The starting design is an antibody Fv that sits against a helical stretch and nearby loops of an FeS cluster biogenesis domain-containing protein from an Archaeoglobales archaeon. Structures and binding changes alike come from a prediction model's view of each variant's interface, not from measurement.

Target: MLISEKAVEYLRENSIKEIRLSLFFDCSIKIKIELRKETSGQGIDFGGINVIADEDTLLFLEGLVIDVDLSNGGLIFRPE

Starting design: VH: EVQLQESGPSLVKPSQTLSLTCSVTGDSVADDQWSWIRKFPGNKLEYMGYIWDDGRTTYHPSLKSRISITRDTSKNQYYLQLNSVTTEDTATYYCARYGGDYWGQGTSVTVSS VL: DIVLTQSPATLSVTPGDSVSLSCRASQSVDELLHWYQQKSHESPRLLIKYADNRMSGIPSRFSGSGSGTDFTLSINSVETEDFGMYFCQQSYRGRTTFGGGTKLEIK

Predicted structure:
Amino acid sequence: MLISEKAVEYLRENSIKEIRLSLFFDCSIKIKIELRKETSGQGIDFGGINVIADEDTLLFLEGLVIDVDLSNGGLIFRPE
Amino acid sequence: EVQLQESGPSLVKPSQTLSLTCSVTGDSVADDQWSWIRKFPGNKLEYMGYIWDDGRTTYHPSLKSRISITRDTSKNQYYLQLNSVTTEDTATYYCARYGGDYWGQGTSVTVSS
Amino acid sequence: DIVLTQSPATLSVTPGDSVSLSCRASQSVDELLHWYQQKSHESPRLLIKYADNRMSGIPSRFSGSGSGTDFTLSINSVETEDFGMYFCQQSYRGRTTFGGGTKLEIK
Repeated sequence: MLISEKAVEYLRENSIKEIRLSLFFDCSIKIKIELRKETSGQGIDFGGINVIADEDTLLFLEGLVIDVDLSNGGLIFRPE
Repeated sequence: EVQLQESGPSLVKPSQTLSLTCSVTGDSVADDQWSWIRKFPGNKLEYMGYIWDDGRTTYHPSLKSRISITRDTSKNQYYLQLNSVTTEDTATYYCARYGGDYWGQGTSVTVSS
Repeated sequence: DIVLTQSPATLSVTPGDSVSLSCRASQSVDELLHWYQQKSHESPRLLIKYADNRMSGIPSRFSGSGSGTDFTLSINSVETEDFGMYFCQQSYRGRTTFGGGTKLEIK
């Protein structure tokens, strides 16, 4: 899983230190994104942003990039 | 609504330290990143540096030896110090929120003996 | 340092004309290129963020495009209030710099 430089800068501008990613079911498998202004320090570093996700979530997100689309309210997932 | 206001001297002598204050309302200085930018005669903009929400700073390399950006979160203010000024530091100084969406109105500073 | 080169330095037009302003980066800044307008005696005003995202309250005649090193600000049907200075700014990896500006003036 990758984070675009645009997404890193967007998160930096909003003082976000950590992203938590998890899967949940609501008619289909969906991704829950939690943004935190404090970091636990126990994740993967991307440009100063700590990313926390379990192995199943990372596998589900394989081949996707976290990016930003301001017209749709912020963070999105797109194929590499 | 976020508002920023610069304050400080309009005249500083060469070799002295330029000190400016940015007063912020509508947002907490502790929660965002805050910048100093200046505009020289001739309409050239220079991004001087910024202070992070955790207190770390990033400075323009040409200024790194003489610039200091600090903050006082209890007063909701942040500050610029520029040491050893010369006439080439004559400019309009702006404070702004890092992303560029809110700016102060600017304060004109002349460095002259 | 990433150098941003804006061209032309001055662009003289009649209201109603459509124009394009160029910003070229000395190395890739991905999409981290932003556009500002500054009128006389005013502070800069952010128009476009991340190359093509128009800020709230900015008229739809303004649009941005580009990625990497070549970026364009387009103004369709210039209005009299559009005259002034235009600056690009990059924020790639937090090392922010400004371009030299393009002056948009009445012909």

Numbering is sequential along each chain. Binder residues are marked VH or VL; unmarked ones belong to the target.

VL meets the helical residues Glu5, Lys6, Glu9 and Glu13, plus Leu70 in a loop. VH reaches Glu9, Arg12 and Glu13, then Ser15 in a loop and Lys17 in a strand. Each round mutates the best design so far, called the incumbent.

## Round 1: VL 32

Q: What does VL p.Leu32Asn do in CDR-L1?

A: Computed binding goes down sharply, and the incumbent stays. VL Leu32 rests against Glu5, Lys6 and Glu9, whereas the variant cannot be placed reliably. Even charged side chains have nonpolar stems, and leucine probably covers these better than polar asparagine.

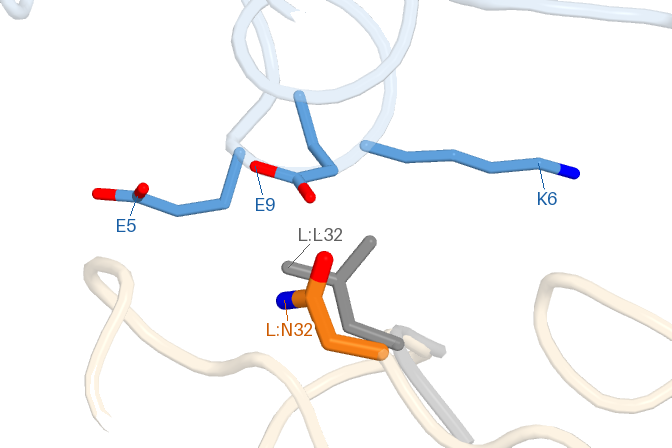
VL p.Leu32Asn overlaid on the earlier pose near Glu5, Lys6 and Glu9, with the old side chain gray, the new one orange and target residues blue. The close-ups each come from a single predicted structure, whose polar contacts are dashed; some don't hold up in repeat predictions, and the text doesn't count them.

## Round 2: VH 98 and VL 30

Q: How does VH p.Tyr98Arg in CDR-H3 fare alongside VL p.Asp30Gly in CDR-L1?

A: The modelled interface deteriorates badly, so neither is kept. VH Tyr98 hydrogen-bonds to Glu9 and lies against it and Glu13, while VL Asp30 only grazes Glu5. No dependable pose emerges for the variant. Losing the ring may cost more than arginine's charge offers, but the two mutations cannot be separated.

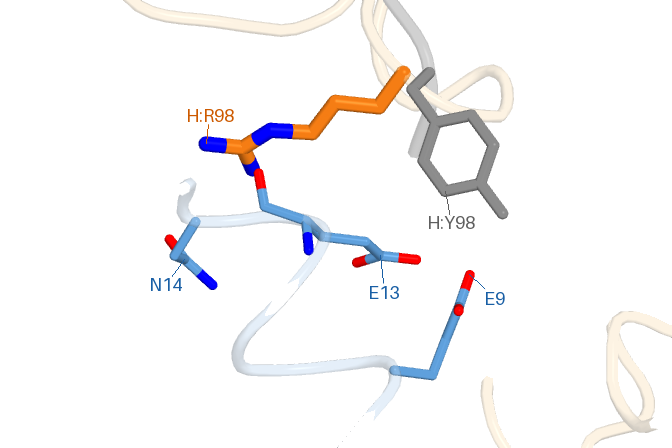
VH p.Tyr98Arg overlaid on the earlier pose near Glu9, Glu13 and Asn14.

## Round 3: VH 54

Q: What follows from VH p.Asp54Trp in CDR-H2?

A: Computed binding falls steeply, and the mutation is dropped. VH Asp54 only brushes Lys17, yet with tryptophan the binding position becomes uncertain. So faint a contact does not explain the loss; added bulk or the missing negative charge could contribute.

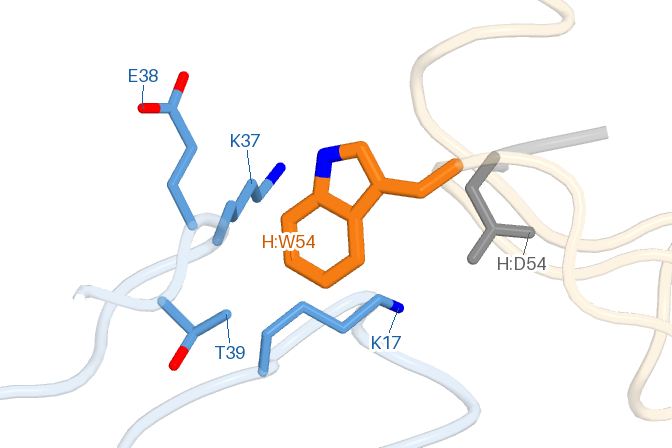
VH p.Asp54Trp with Lys17, Lys37, Glu38 and Thr39.

## Round 4: VL 50

Q: Where does VL p.Tyr50Val in CDR-L2 lead?

A: To a much poorer modelled interface, leaving the incumbent in place. VL Tyr50 lies against Lys6 and Leu70 and hydrogen-bonds to Glu13. The valine variant has no trustworthy pose, perhaps because a short, branched side chain cannot span the surface that a ring covers.

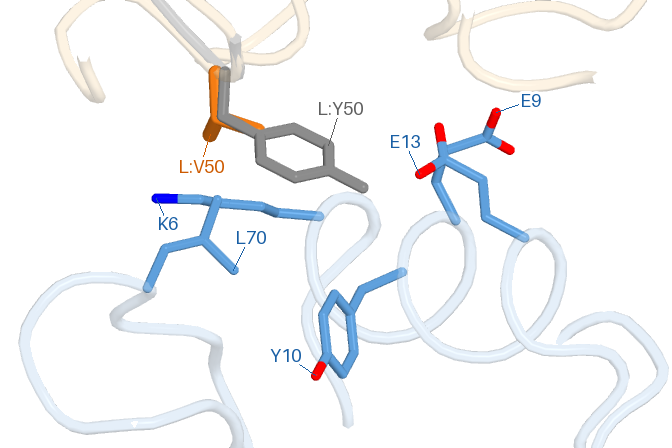
VL p.Tyr50Val overlaid on the earlier pose near Lys6, Glu9, Tyr10, Glu13 and Leu70.

## Round 5: VL 32

Q: What happens with VL p.Leu32Glu in CDR-L1?

A: Computed binding drops a long way, and leucine stays. Its contacts with Glu5, Lys6 and Glu9 give way to an uncertain placement. Glutamate could pair with Lys6, but it would also face two acids. As with asparagine, losing nonpolar cover is a plausible cause.

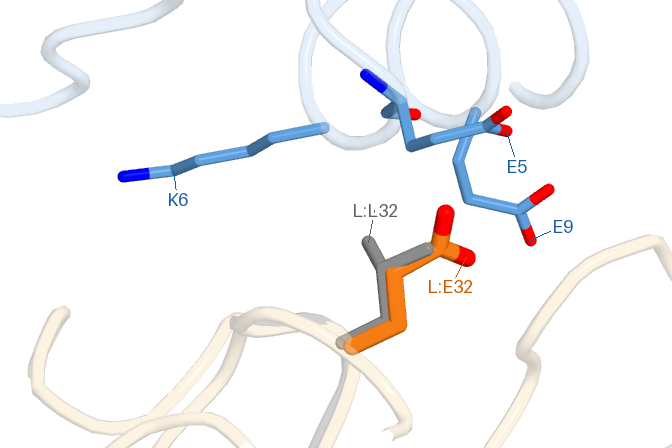
VL p.Leu32Glu overlaid on the earlier pose near Glu5, Lys6 and Glu9.

## Round 6: VL 53 and VL 92

Q: What comes of VL p.Asn53Tyr in CDR-L2 with VL p.Tyr92Phe in CDR-L3?

A: The modelled interface improves, and both enter the incumbent. The partners are unchanged: VL 53 meets Leu70, and VL 92 meets Glu5. Tyrosine may give Leu70 a broader nonpolar face, while phenylalanine keeps a ring beside Glu5 without the hydroxyl. The credit belongs to the pair.

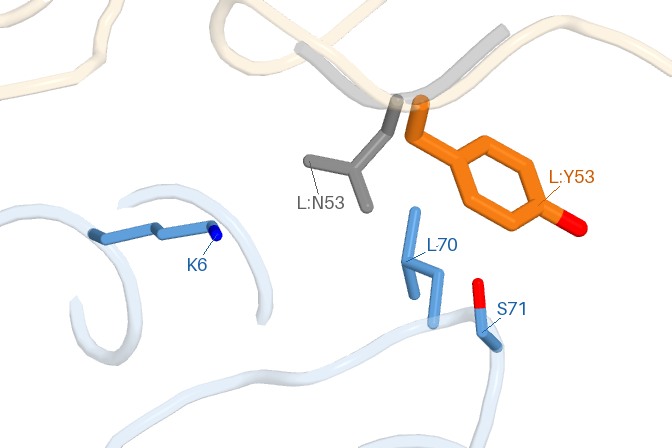
VL p.Asn53Tyr with Lys6, Leu70 and Ser71.

## Round 7: VL 50 and VL 92

Q: How does the design respond to VL p.Tyr50Leu in CDR-L2 plus VL p.Phe92Arg in CDR-L3?

A: Computed binding goes down heavily, and both are discarded. The rings that meet Lys6, Leu70 and Glu13 (VL 50) and Glu5 (VL 92) are gone, and the variant finds no convincing pose. This echoes the valine result at VL 50, though either mutation could be responsible.

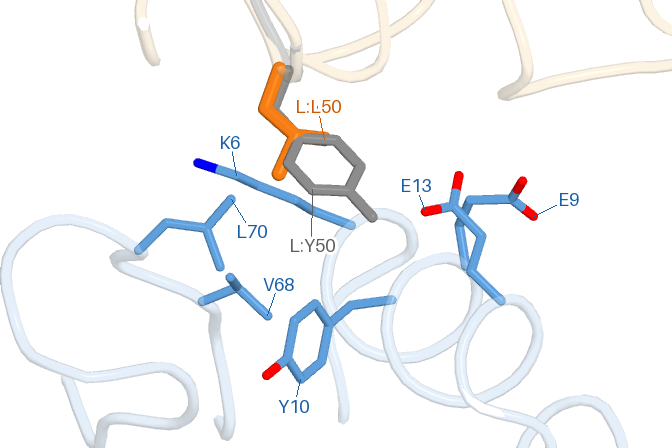
VL p.Tyr50Leu overlaid on the earlier pose near Lys6, Glu9, Tyr10, Glu13, Val68 and Leu70.

## Round 8: VH 33

Q: What does VH p.Gln33His do in CDR-H1?

A: Computed binding goes up, making this the incumbent. Glutamine hydrogen-bonds to Ser15; histidine instead bonds to the backbone of Arg12 and leans against Glu13, which VH Tyr98 stops covering. A compact ring offering both a hydrogen bond and a flat face seems to suit this end of the helix.

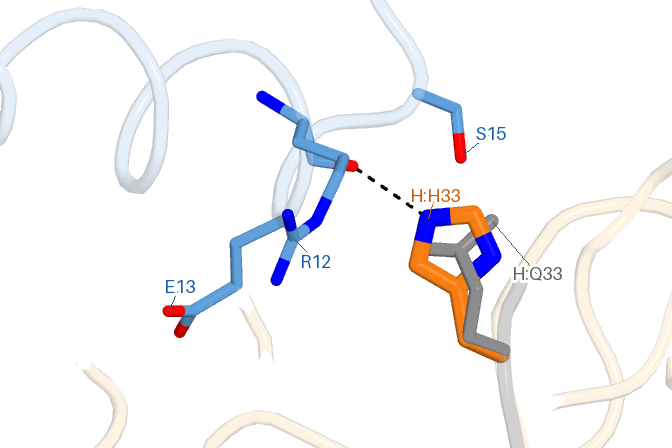
VH p.Gln33His with Arg12, Glu13 and Ser15.

## Round 9: VL 93

Q: What is the effect of VL p.Arg93Leu in CDR-L3?

A: The modelled interface deteriorates greatly, so arginine remains. Leucine still lies against Glu5 and makes a backbone hydrogen bond to it, but arginine's salt bridge to Glu5 disappears. Added contacts from VH His33 to Arg12 and VH Tyr98 to Glu13 do not compensate, suggesting that the charge pairing matters.

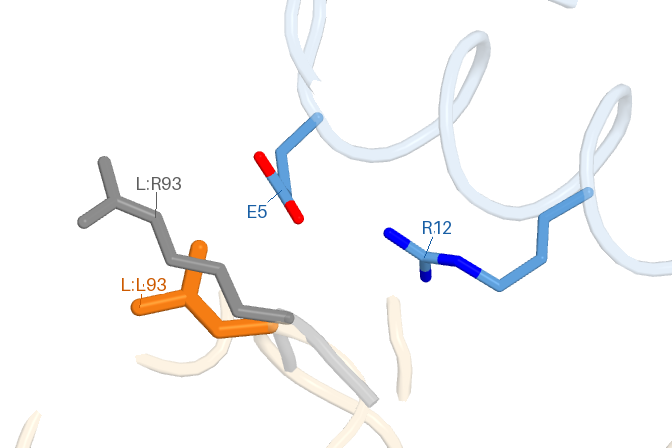
VL p.Arg93Leu with Glu5 and Arg12.

## Round 10: VL 30 and VL 32

Q: How do VL p.Asp30Met and VL p.Leu32Tyr fare together in CDR-L1?

A: Computed binding is far lower, and neither carries forward. In the incumbent both positions touch Glu5, and VL Leu32 also meets Lys6 and Glu9. The variant's placement is unreliable. Tyrosine may be too large for leucine's spot, although methionine's share is unknown.

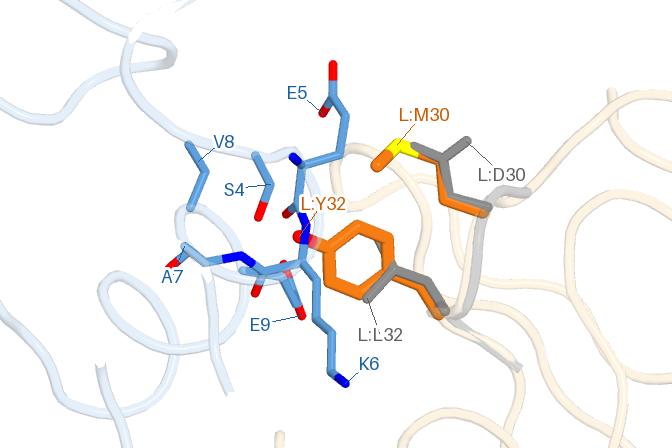
VL p.Leu32Tyr and VL p.Asp30Met overlaid on the earlier pose near Ser4, Glu5, Lys6, Ala7, Val8 and Glu9.

## Round 11: VH 99

Q: What follows from VH p.Gly99Ser in CDR-H3?

A: The modelled interface holds about level, and the incumbent stands. Glycine and serine both just skim Glu13, while VH Tyr98 regains its contact there. A small side chain apparently fits without adding much.

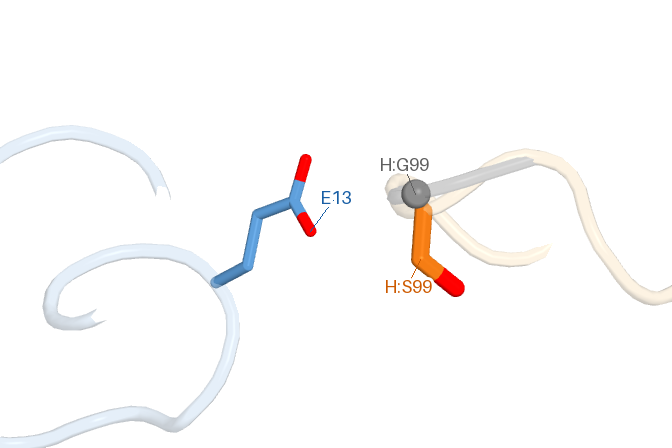
VH p.Gly99Ser with Glu13.

## Round 12: VL 50

Q: What happens with VL p.Tyr50His in CDR-L2?

A: Computed binding is essentially unchanged, and tyrosine stays. Histidine keeps Lys6 and Leu70 but loses tyrosine's contact with Tyr10 and hydrogen bond to Glu13. Meanwhile VL Lys49 gains contact with Leu70, VL Tyr53 with Ser71, and VH Tyr98 with Glu13. Set beside valine and leucine, this suggests that a flat ring matters more than that hydrogen bond.

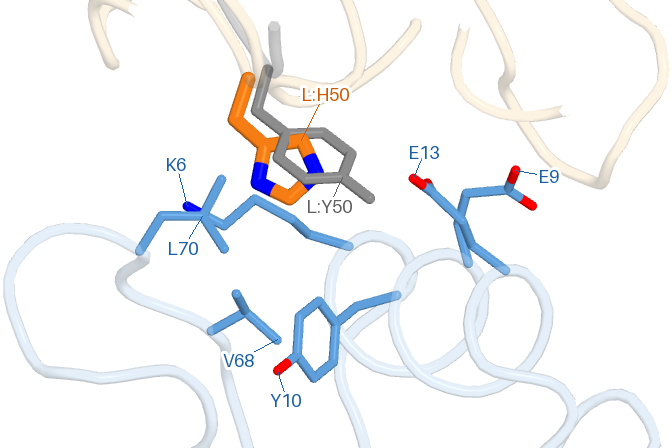
VL p.Tyr50His with Lys6, Glu9, Tyr10, Glu13, Val68 and Leu70.

## Round 13: VL 31

Q: Where does VL p.Glu31Trp in CDR-L1 lead?

A: To a large fall in computed binding, so it is set aside. Glutamate lies along Lys6 and forms a salt bridge with it; tryptophan hardly reaches it. VH His33 gains contact with Arg12 and VH Tyr98 with Glu13, but the lost charge pair probably outweighs both.

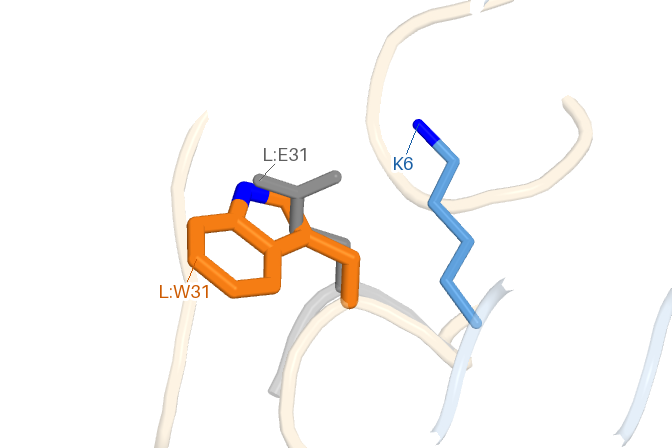
VL p.Glu31Trp with Lys6.

## Round 14: VH 52

Q: What is the effect of VH p.Trp52Glu in CDR-H2?

A: The modelled interface improves, and the variant becomes the incumbent. Tryptophan rests against Arg12, whereas glutamate forms a salt bridge with it. VH Tyr98 also recovers its Glu13 contact. Arg12 appears better served by an opposite charge here than by a large ring.

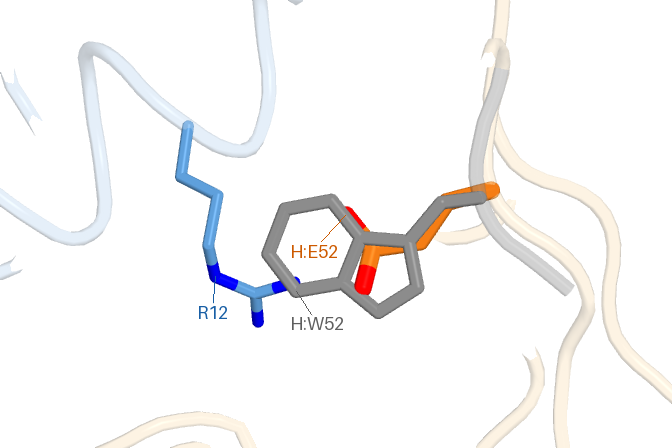
VH p.Trp52Glu with Arg12.

## Round 15: VH 53 and VH 99

Q: What comes of VH p.Asp53Ser in CDR-H2 with VH p.Gly99Ser in CDR-H3?

A: Computed binding stays about the same, and neither is adopted. VH Ser53 keeps aspartate's hydrogen bond to Ser15 but loses its salt bridge to Lys17. Neighbouring VH Asp54 takes over that bridge, which may cushion the change. VH Ser99 sits closer against Glu13 than glycine does.

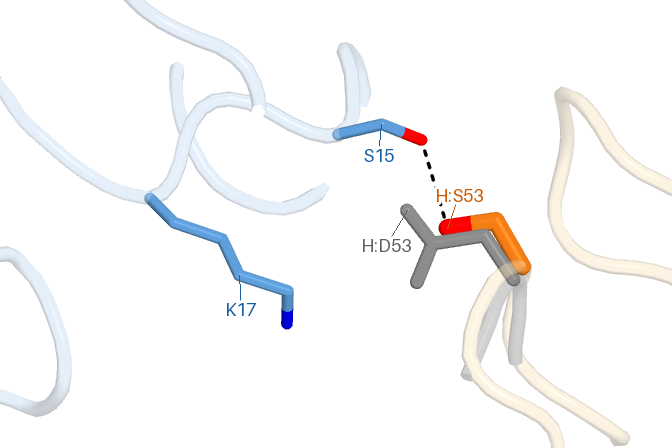
VH p.Asp53Ser with Ser15 and Lys17.

## The resulting design

The overall best is the round 14 design, carrying VH p.Gln33His, VH p.Trp52Glu, VL p.Asn53Tyr and VL p.Tyr92Phe. Its modelled interface is far better than the starting one, though the prediction is only moderately confident.

Final design: VH: EVQLQESGPSLVKPSQTLSLTCSVTGDSVADDHWSWIRKFPGNKLEYMGYIEDDGRTTYHPSLKSRISITRDTSKNQYYLQLNSVTTEDTATYYCARYGGDYWGQGTSVTVSS VL: DIVLTQSPATLSVTPGDSVSLSCRASQSVDELLHWYQQKSHESPRLLIKYADYRMSGIPSRFSGSGSGTDFTLSINSVETEDFGMYFCQQSFRGRTTFGGGTKLEIK

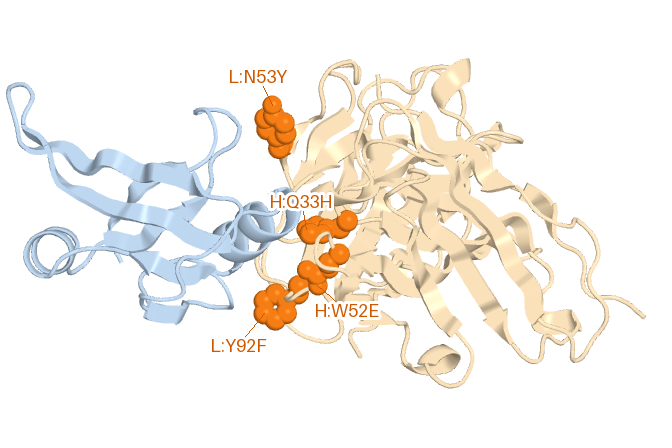
The whole final complex, with the target pale blue, the binder pale orange and side chains that differ from the start as orange spheres.

## What this target wants

The predictions favor opposite charges facing the helix: VL Arg93 for Glu5, VL Glu31 for Lys6 and VH Glu52 for Arg12. VL Lys49 also pairs with Glu13, though it is untested. Lys17 can apparently take its acid from VH 53 or VH 54.

Among these charges, the predictions favor well-fitted surfaces: leucine at VL 32, tyrosine or histidine at VL 50, and histidine at VH 33. VL Tyr53 and VL Phe92 are supported as a pair. VH Tyr98, which finally hydrogen-bonds to Glu9 and Arg12, looks worth keeping, although it is never mutated alone.

They disfavor polar replacements for VL Leu32, aliphatic ones for VL Tyr50, tryptophan at VH 54, and trading the salt bridges at VL 31 or VL 93 for hydrophobic side chains.